# Designing a minibinder for the exodeoxyribonuclease 7 small subunit

The target is the bacterial exodeoxyribonuclease 7 small subunit.

Target sequence: MAKAQQTFEKRLERVREITALLESGDLPLEQGVKLFQEGVALSKECAAELEQARIIVESAGQESSAQNGMAPGDEA

Starting binder: SLKEILEERIRAIVRLLRAVKRLIRKAKEERDGDDDEEDEKIRLLIRTPGRLVKEFIEEGKKNGIDAKEMFKDLLN

Computed backbone of the complex, before any changes:
């Protein structure tokens, strides 16, 4: 869905912003912890949106192509 | 595609965790470990990335993505 993609991009943009702040190296430890925790939460929210989008795509009747054509869950 | 969107999210997290490793190193260099509150914050920063990496690797497996390769610098 276009809404899920837009929300994903906004959250991803914030994660990148937090990363740049952390990379600057000027943050006090307390602020770094807060920003990191925000980045973690945002990433988990992105996962929920992607899971919902994946369900919609699969319900439309086509699975993603498996590389080998043996798609379902065989992990060796 | 959904796979590309998921990979983009994982790359952003890899970069975030790499930045956190740098923050941890700096915080350790600036402290001699006589402040329990700061030590607890450092421990949080050390523990949380490993948990996240595991979650993203499992999510990637569900979607046919080898996220372990993307996290290899962090797993060492």
């Amino acid at each position: 869905m276009a809404k899920a993609q837009q929300t994903f991009e906004k959250r991803l943009e914030r994660v990148r912003e937090i990363t740049a702040l952390l990379e600057s190296g000027d943050l006090p430890l307390e602020q770094g912890v807060k920003l990191f925790q925000e980045g973690v939460a945002l990433s988990k929210e992105c996962a929920a949106e992607l899971e919902q989008a994946r369900i919609i795509v699969e319900s439309a009747g086509q699975e993603s192509s498996a590389q080998n054509g043996m798609a379902p869950g065989d992990e060796a | 595609s959904l796979k590309e969107i998921l990979e983009e999210r994982i790359r952003a997290i890899v970069r975030l965790l790499r930045a956190v490793k740098r923050l941890i190193r700096k915080a350790k260099e600036e402290r001699d470990g006589d402040d329990d509150e700061e030590d607890e914050k450092i421990r949080l920063l050390i523990r949380t990335p490993g948990r996240l990496v595991k979650e993203f690797i499992e999510e990637g497996k569900k979607n046919g993505i080898d996220a372990k390769e993307m996290f290899k610098d962090l797993l060492n």

Every structure and binding outcome described here is computed, not measured.

## Round 1

Q: The starting binder is the first template, and its Phe56, in helix 2, grazes target Ser43. After F56M, does it bind more or less avidly?

A: More avidly, the prediction suggests, so this variant becomes the template. Met56 also only grazes Ser43, leaving the gain unexplained locally. Elsewhere, binder Leu44 meets target Gln37, and binder Thr48 replaces Leu52 against target Val40.

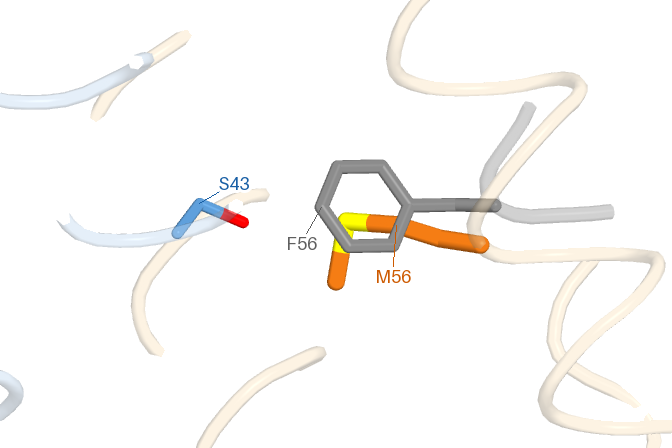
F56M beside target Ser43, with the old side chain gray, the new one orange and target residues blue. Throughout, dashed lines are the polar contacts of just the one model drawn; only those that persist from model to model count as bonds in the text.

## Round 2

Q: Binder loop residue Leu2 rests on target Ala53 and Arg54; in helix 2, Leu44 meets target Gln37 and Glu59 skims target Ala47. True or false: L2W, L44S and E59V together change binding very little.

A: False; predicted binding deteriorates sharply. No reliable pose emerges, and no single substitution can be blamed.

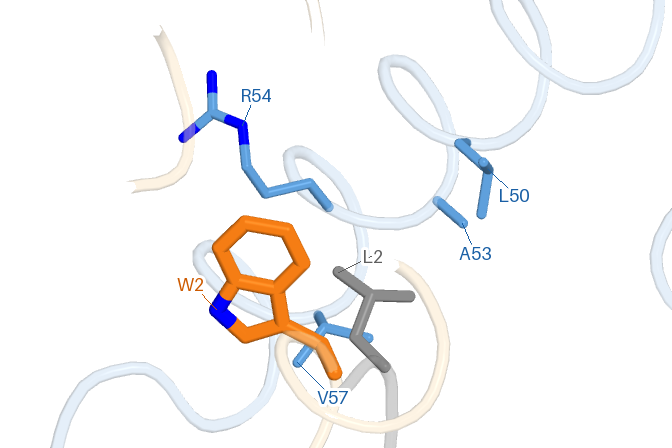
L2W near target Leu50, Ala53 and Arg54.

## Round 3

Q: In binder helix 1, Arg22 brushes target Glu23 and Leu23 covers target Gly32; Leu52, in helix 2, skims target Val40 and Ser43. Is the R22K, L23M and L52A variant worth pursuing?

A: No, it is predicted to bind far worse, and its placement is uncertain. Changing either leucine may spoil the hydrophobic fit.

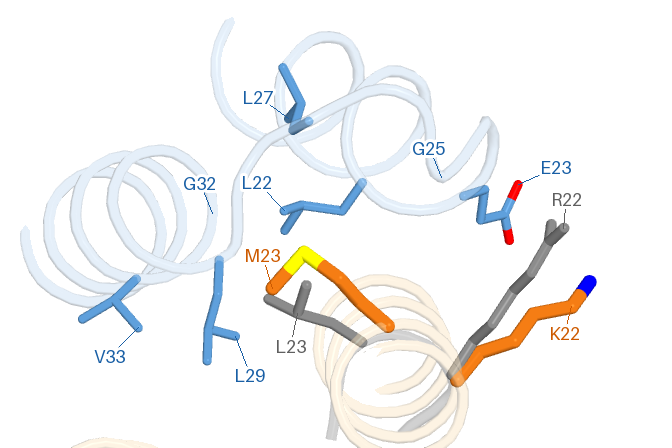
L23M and R22K near target Glu23, Leu29 and Gly32.

## Round 4

Q: Binder Arg9, in helix 1, contacts target Phe8 and Ala47 and hydrogen-bonds to Ser43. Binder Arg22 brushes target Glu23, while Lys41, in helix 2, lies against target Leu29 and Val33 and salt-bridges Glu30. After R9F, R22D and K41H, is binding more or less avid?

A: Apparently neither; predicted binding looks unchanged, and the template stays. Phe9 contacts target Ser43, Cys46, Ala47 and Leu50, perhaps offsetting the lost hydrogen bonds. Asp22 has no stable partner, and His41 keeps lysine's packing without its salt bridge.

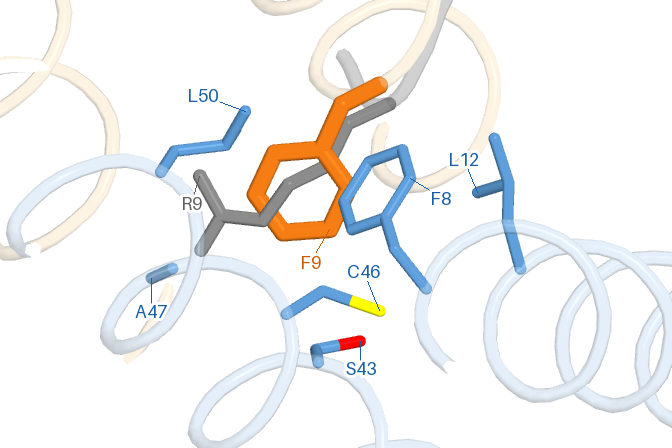
R9F near target Ser43, Cys46, Ala47 and Leu50.

## Round 5

Q: In binder helix 1, Glu8 grazes target Leu12 and Arg16, and Ala19 meets target Leu22; Thr48, in helix 2, contacts target Phe36 and Val40. True or false: E8V, A19L and T48L together barely affect binding.

A: False; modelled binding falls steeply, with no dependable pose. Leucine may be too bulky at position 19 or 48.

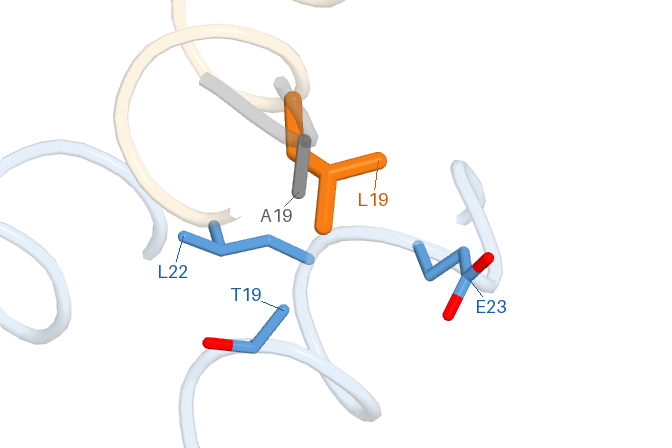
A19L near target Thr19, Leu22 and Glu23.

## Round 6

Q: Along binder helix 1, Ile5 contacts target Gln5, Phe8 and Leu50; Leu16 contacts target Val15, Phe36 and Gly39; and Leu23 covers target Gly32. Is combining I5V, L16N and L23N worthwhile?

A: No, predicted binding is much weaker, and the binder cannot be placed reliably. Polar asparagines probably suit this greasy surface poorly.

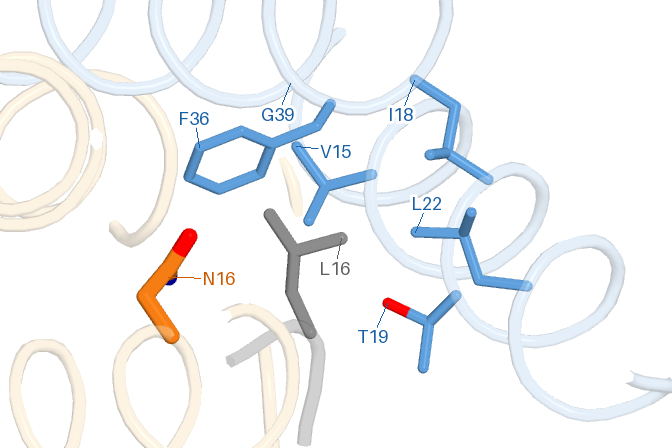
L16N, overlaid on the template's pose, near target Val15, Phe36 and Gly39.

## Round 7

Q: Binder Glu8 lightly touches target Leu12 and Arg16. Does E8A strengthen or weaken binding?

A: Neither, by the prediction, so the template keeps Glu8. Alanine grazes the same residues, suggesting that glutamate contributes little in this template.

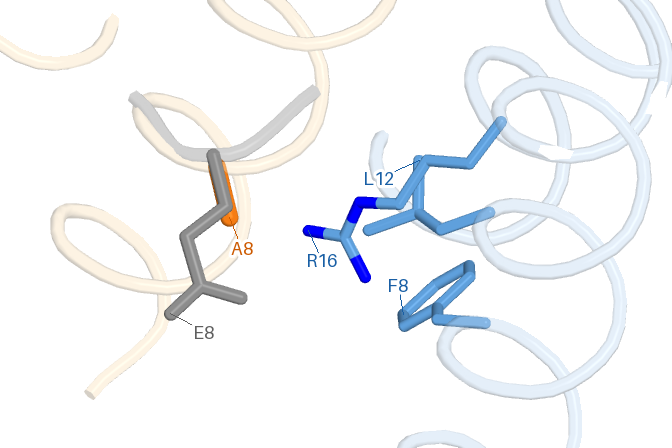
E8A near target Phe8, Leu12 and Arg16.

## Round 8

Q: In binder helix 1, Leu23 covers target Gly32 and Ala27 meets target Leu29, while Leu52 in helix 2 skims target Val40 and Ser43. True or false: L23V, A27R and L52W leave binding much the same.

A: False; computed binding worsens greatly, without a trustworthy pose. Arginine or tryptophan could crowd the interface, or valine could leave a gap.

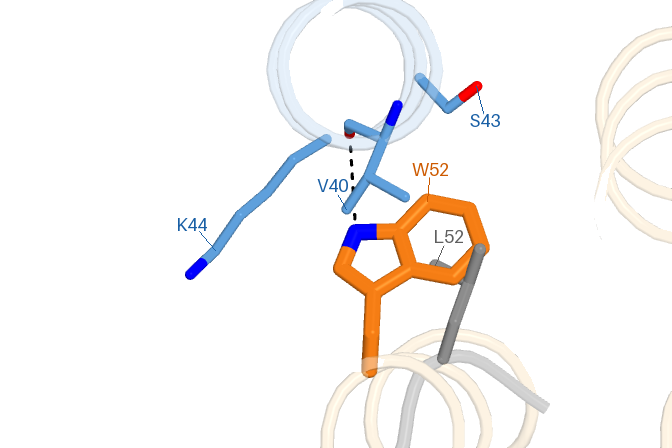
L52W near target Val40, Ser43 and Lys44.

## Round 9

Q: Binder Val20, in helix 1, contacts target Phe36; Arg22 brushes target Glu23; and Lys41 engages target Leu29, Glu30 and Val33. Is the V20M, R22Y and K41E variant worth pursuing?

A: No, it is predicted to bind worse. Met20 reaches target Leu22, Gly32, Val33 and Phe36, and Tyr22 leans on target Glu23. However, Glu41 disengages, plausibly repelled by target Glu30, and binder Leu44 and Thr48 lose their packing.

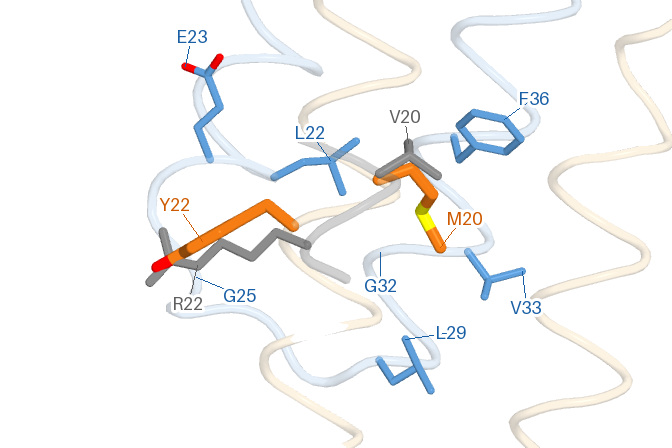
V20M and R22Y near target Leu22, Glu23 and Phe36.

## Round 10

Q: Binder Lys41 lies across target Leu29 and Val33 and pairs with Glu30. After K41R, is binding more or less avid?

A: Less avid, the prediction suggests. Arg41 keeps the salt bridge and the Val33 contact but loses Leu29. Positive charge alone seems insufficient; the side chain's fit probably matters too.

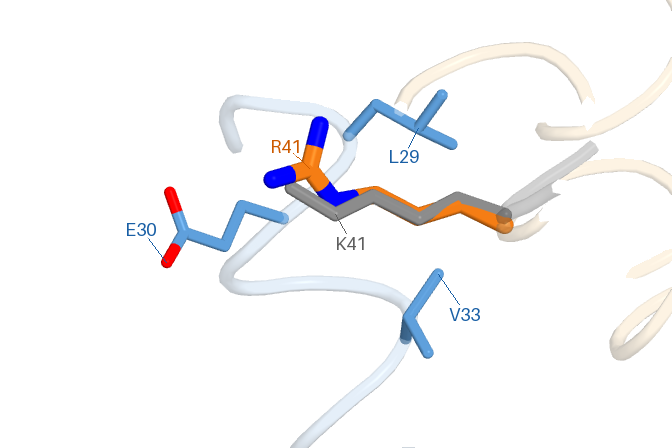
K41R near target Leu29, Glu30 and Val33.

## Round 11

Q: Binder Arg9 hydrogen-bonds to target Ser43, Arg22 brushes target Glu23, and Leu52 skims target Val40 and Ser43. True or false: R9S, R22Y and L52H make little difference.

A: False; predicted binding drops heavily, leaving no credible pose. Small serine and polar histidine may both give up useful nonpolar surface.

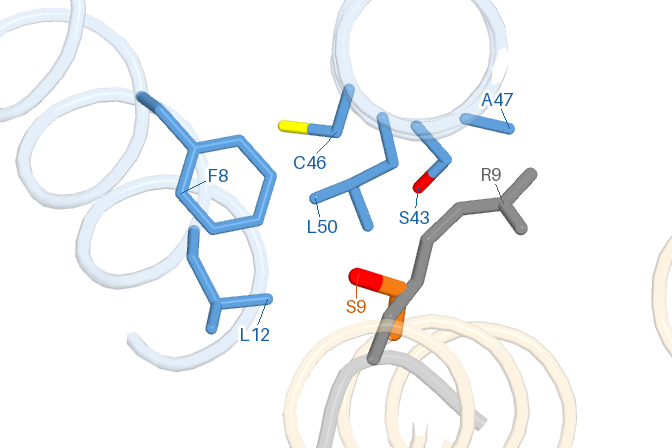
R9S near target Phe8, Ser43 and Ala47.

## Round 12

Q: Binder Glu8 grazes target Leu12 and Arg16; in helix 2, Glu38 meets target Leu29 and Leu44 meets target Gln37. Is combining E8I, E38D and L44K worthwhile?

A: No, binding is expected to be far poorer. With no reliable placement, contacts cannot explain why.

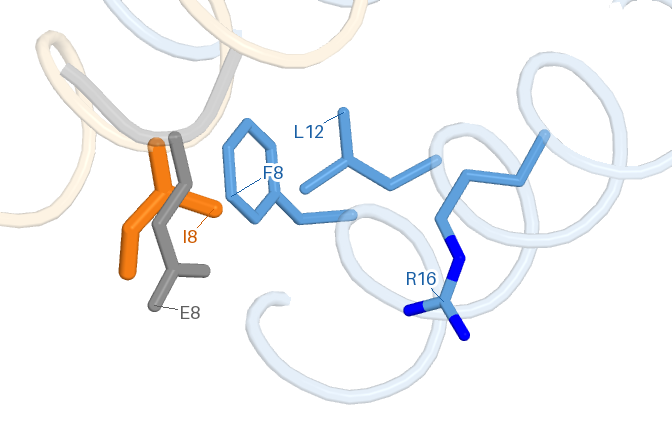
E8I near target Phe8, Leu12 and Arg16.

## Round 13

Q: Binder Ala12, midway along helix 1, lightly touches target Leu12, Val15, Arg16 and Thr19. After A12P, does the binder hold more or less avidly?

A: Far less avidly in the prediction, and its pose becomes uncertain. Proline lacks a backbone hydrogen-bond donor and probably distorts this interface helix.

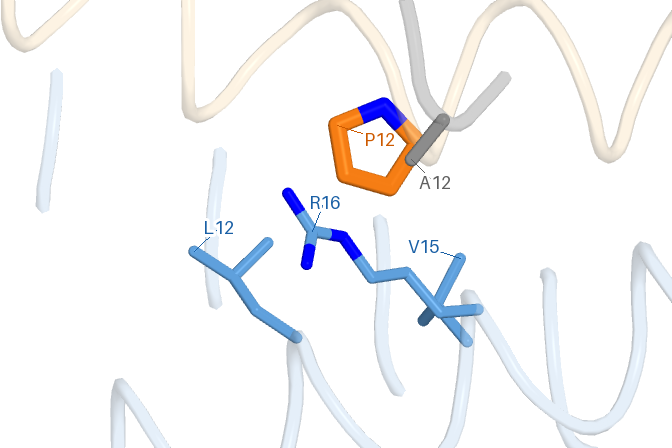
A12P near target Leu12, Val15 and Arg16.

## Round 14

Q: Binder Leu2 rests on target Ala53 and Arg54; Arg9 engages target Phe8, Ser43 and Ala47; and Pro49, in helix 2, contacts target Phe36. True or false: L2I, R9L and P49I change binding very little.

A: False; predicted binding improves greatly, and all three enter the template. Ile2 and Ile49 keep their predecessors' partners, Leu9 sits against target Cys46 and Ala47, and binder Leu52 regains target Val40. Leucine may suit its largely nonpolar patch better than arginine, and removing proline may steady helix 2, but no substitution is tested alone.

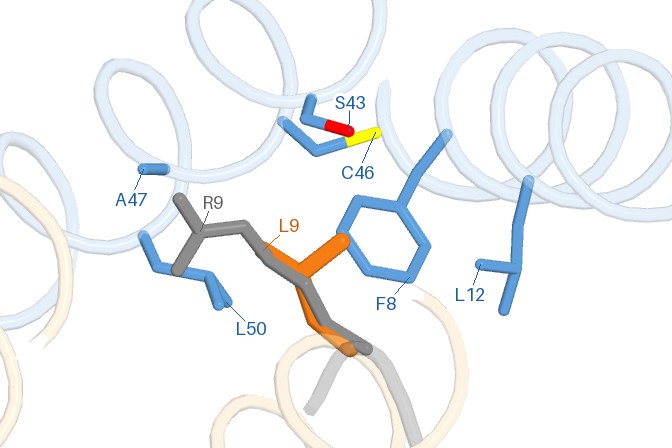
R9L near target Ser43, Cys46 and Ala47.

## Round 15

Q: In binder helix 1, Leu9 contacts target Cys46 and Ala47, Ala19 meets target Leu22, and Lys26 hydrogen-bonds to target Gly25's backbone. Is the L9F, A19R and K26Q variant worth pursuing?

A: No, modelled binding is far worse, with no convincing pose. Phe9 is tolerated in round 4's different background, so bulky, charged Arg19 is a plausible but unproven cause.

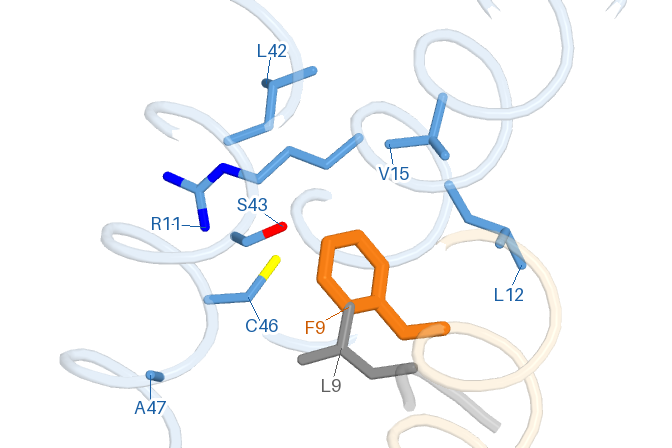
L9F near target Ser43, Cys46 and Ala47.

## Round 16

Q: Binder Leu45, in helix 2, nestles against target Val33 and Phe36. After L45F, is binding tighter or weaker?

A: Weaker, by the prediction. Phe45 keeps both partners and adds target Leu29, while binder Glu8 loses its packing against target Leu12. The rigid ring may fit less comfortably despite its reach.

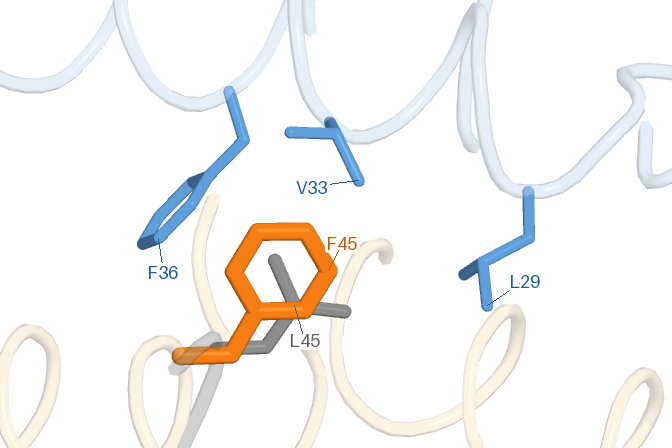
L45F near target Leu29, Val33 and Phe36.

## Round 17

Q: Binder Leu44 now only brushes target Val33 and Gln37. True or false: L44M changes binding very little.

A: True, as computed, and the template stays. Methionine makes the same glancing contacts, consistent with a position at the interface's edge.

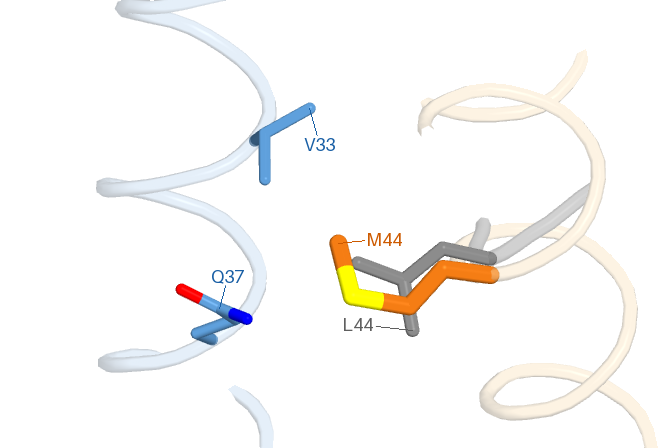
L44M near target Val33 and Gln37.

## Round 18

Q: Binder Leu16 contacts target Phe36 and Gly39, Lys26 hydrogen-bonds to target Gly25, and Glu55, in helix 2, salt-bridges target Lys44. Is combining L16M, K26R and E55M worthwhile?

A: Not for binding, which is predicted to stay about the same, so none is kept. Met16 and Arg26 preserve the earlier contacts, and Met55 lies against Lys44, perhaps compensating for the lost salt bridge.

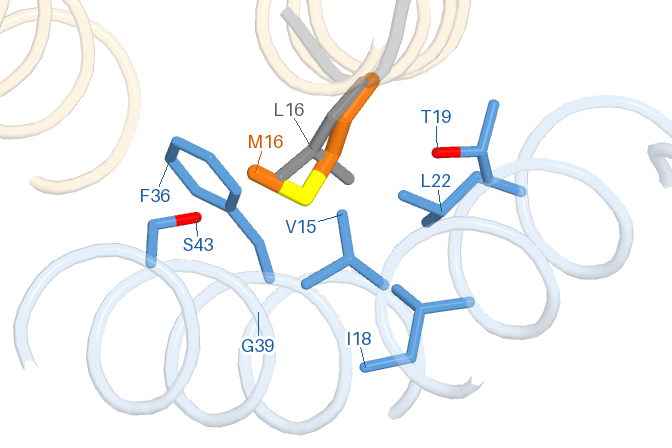
L16M near target Val15, Phe36 and Gly39.

## What the target wants

The best design comes from round 14. It carries L2I, R9L, P49I and F56M and is predicted to bind far better than the starting binder.

Final binder: SIKEILEELIRAIVRLLRAVKRLIRKAKEERDGDDDEEDEKIRLLIRTIGRLVKEMIEEGKKNGIDAKEMFKDLLN

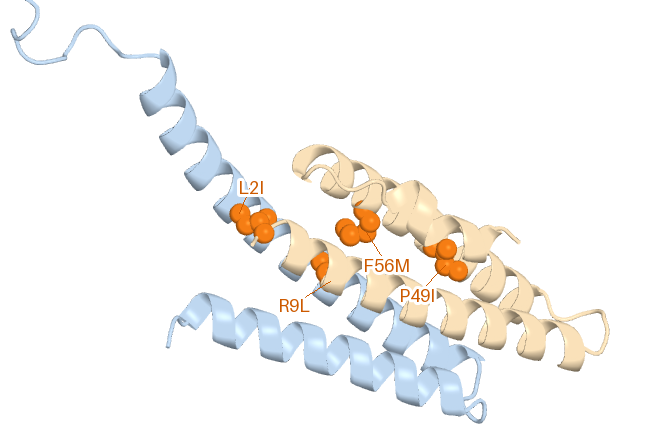
The final complex, with the target pale blue, the binder pale orange and substituted side chains as orange spheres.

The predictions favor two intact helices presenting a mostly aliphatic face. Binder Leu16, Leu17, Val20, Leu45, Thr48 and Ile49 surround target Phe36. Binder Leu23 covers target Leu29 and Gly32, Leu52 meets target Val40, and Leu9 and Met56 meet target Ala47. Near the binder's start, Ile5 and Leu6 contact target Leu50.

Polar contacts border this face. Binder Lys41 pairs with target Glu30 while resting on Leu29, binder Arg15 pairs with target Glu23, and lysine or arginine at binder position 26 reaches target Gly25's backbone. Methionine appears acceptable at binder positions 16, 44 and 55.

Single substitutions argue against proline at binder position 12, arginine at 41 and phenylalanine at 45. More tentatively, combined substitutions disfavor bulk at 19, asparagine at 16, negative charge at 41, and replacing Leu23 or Leu52.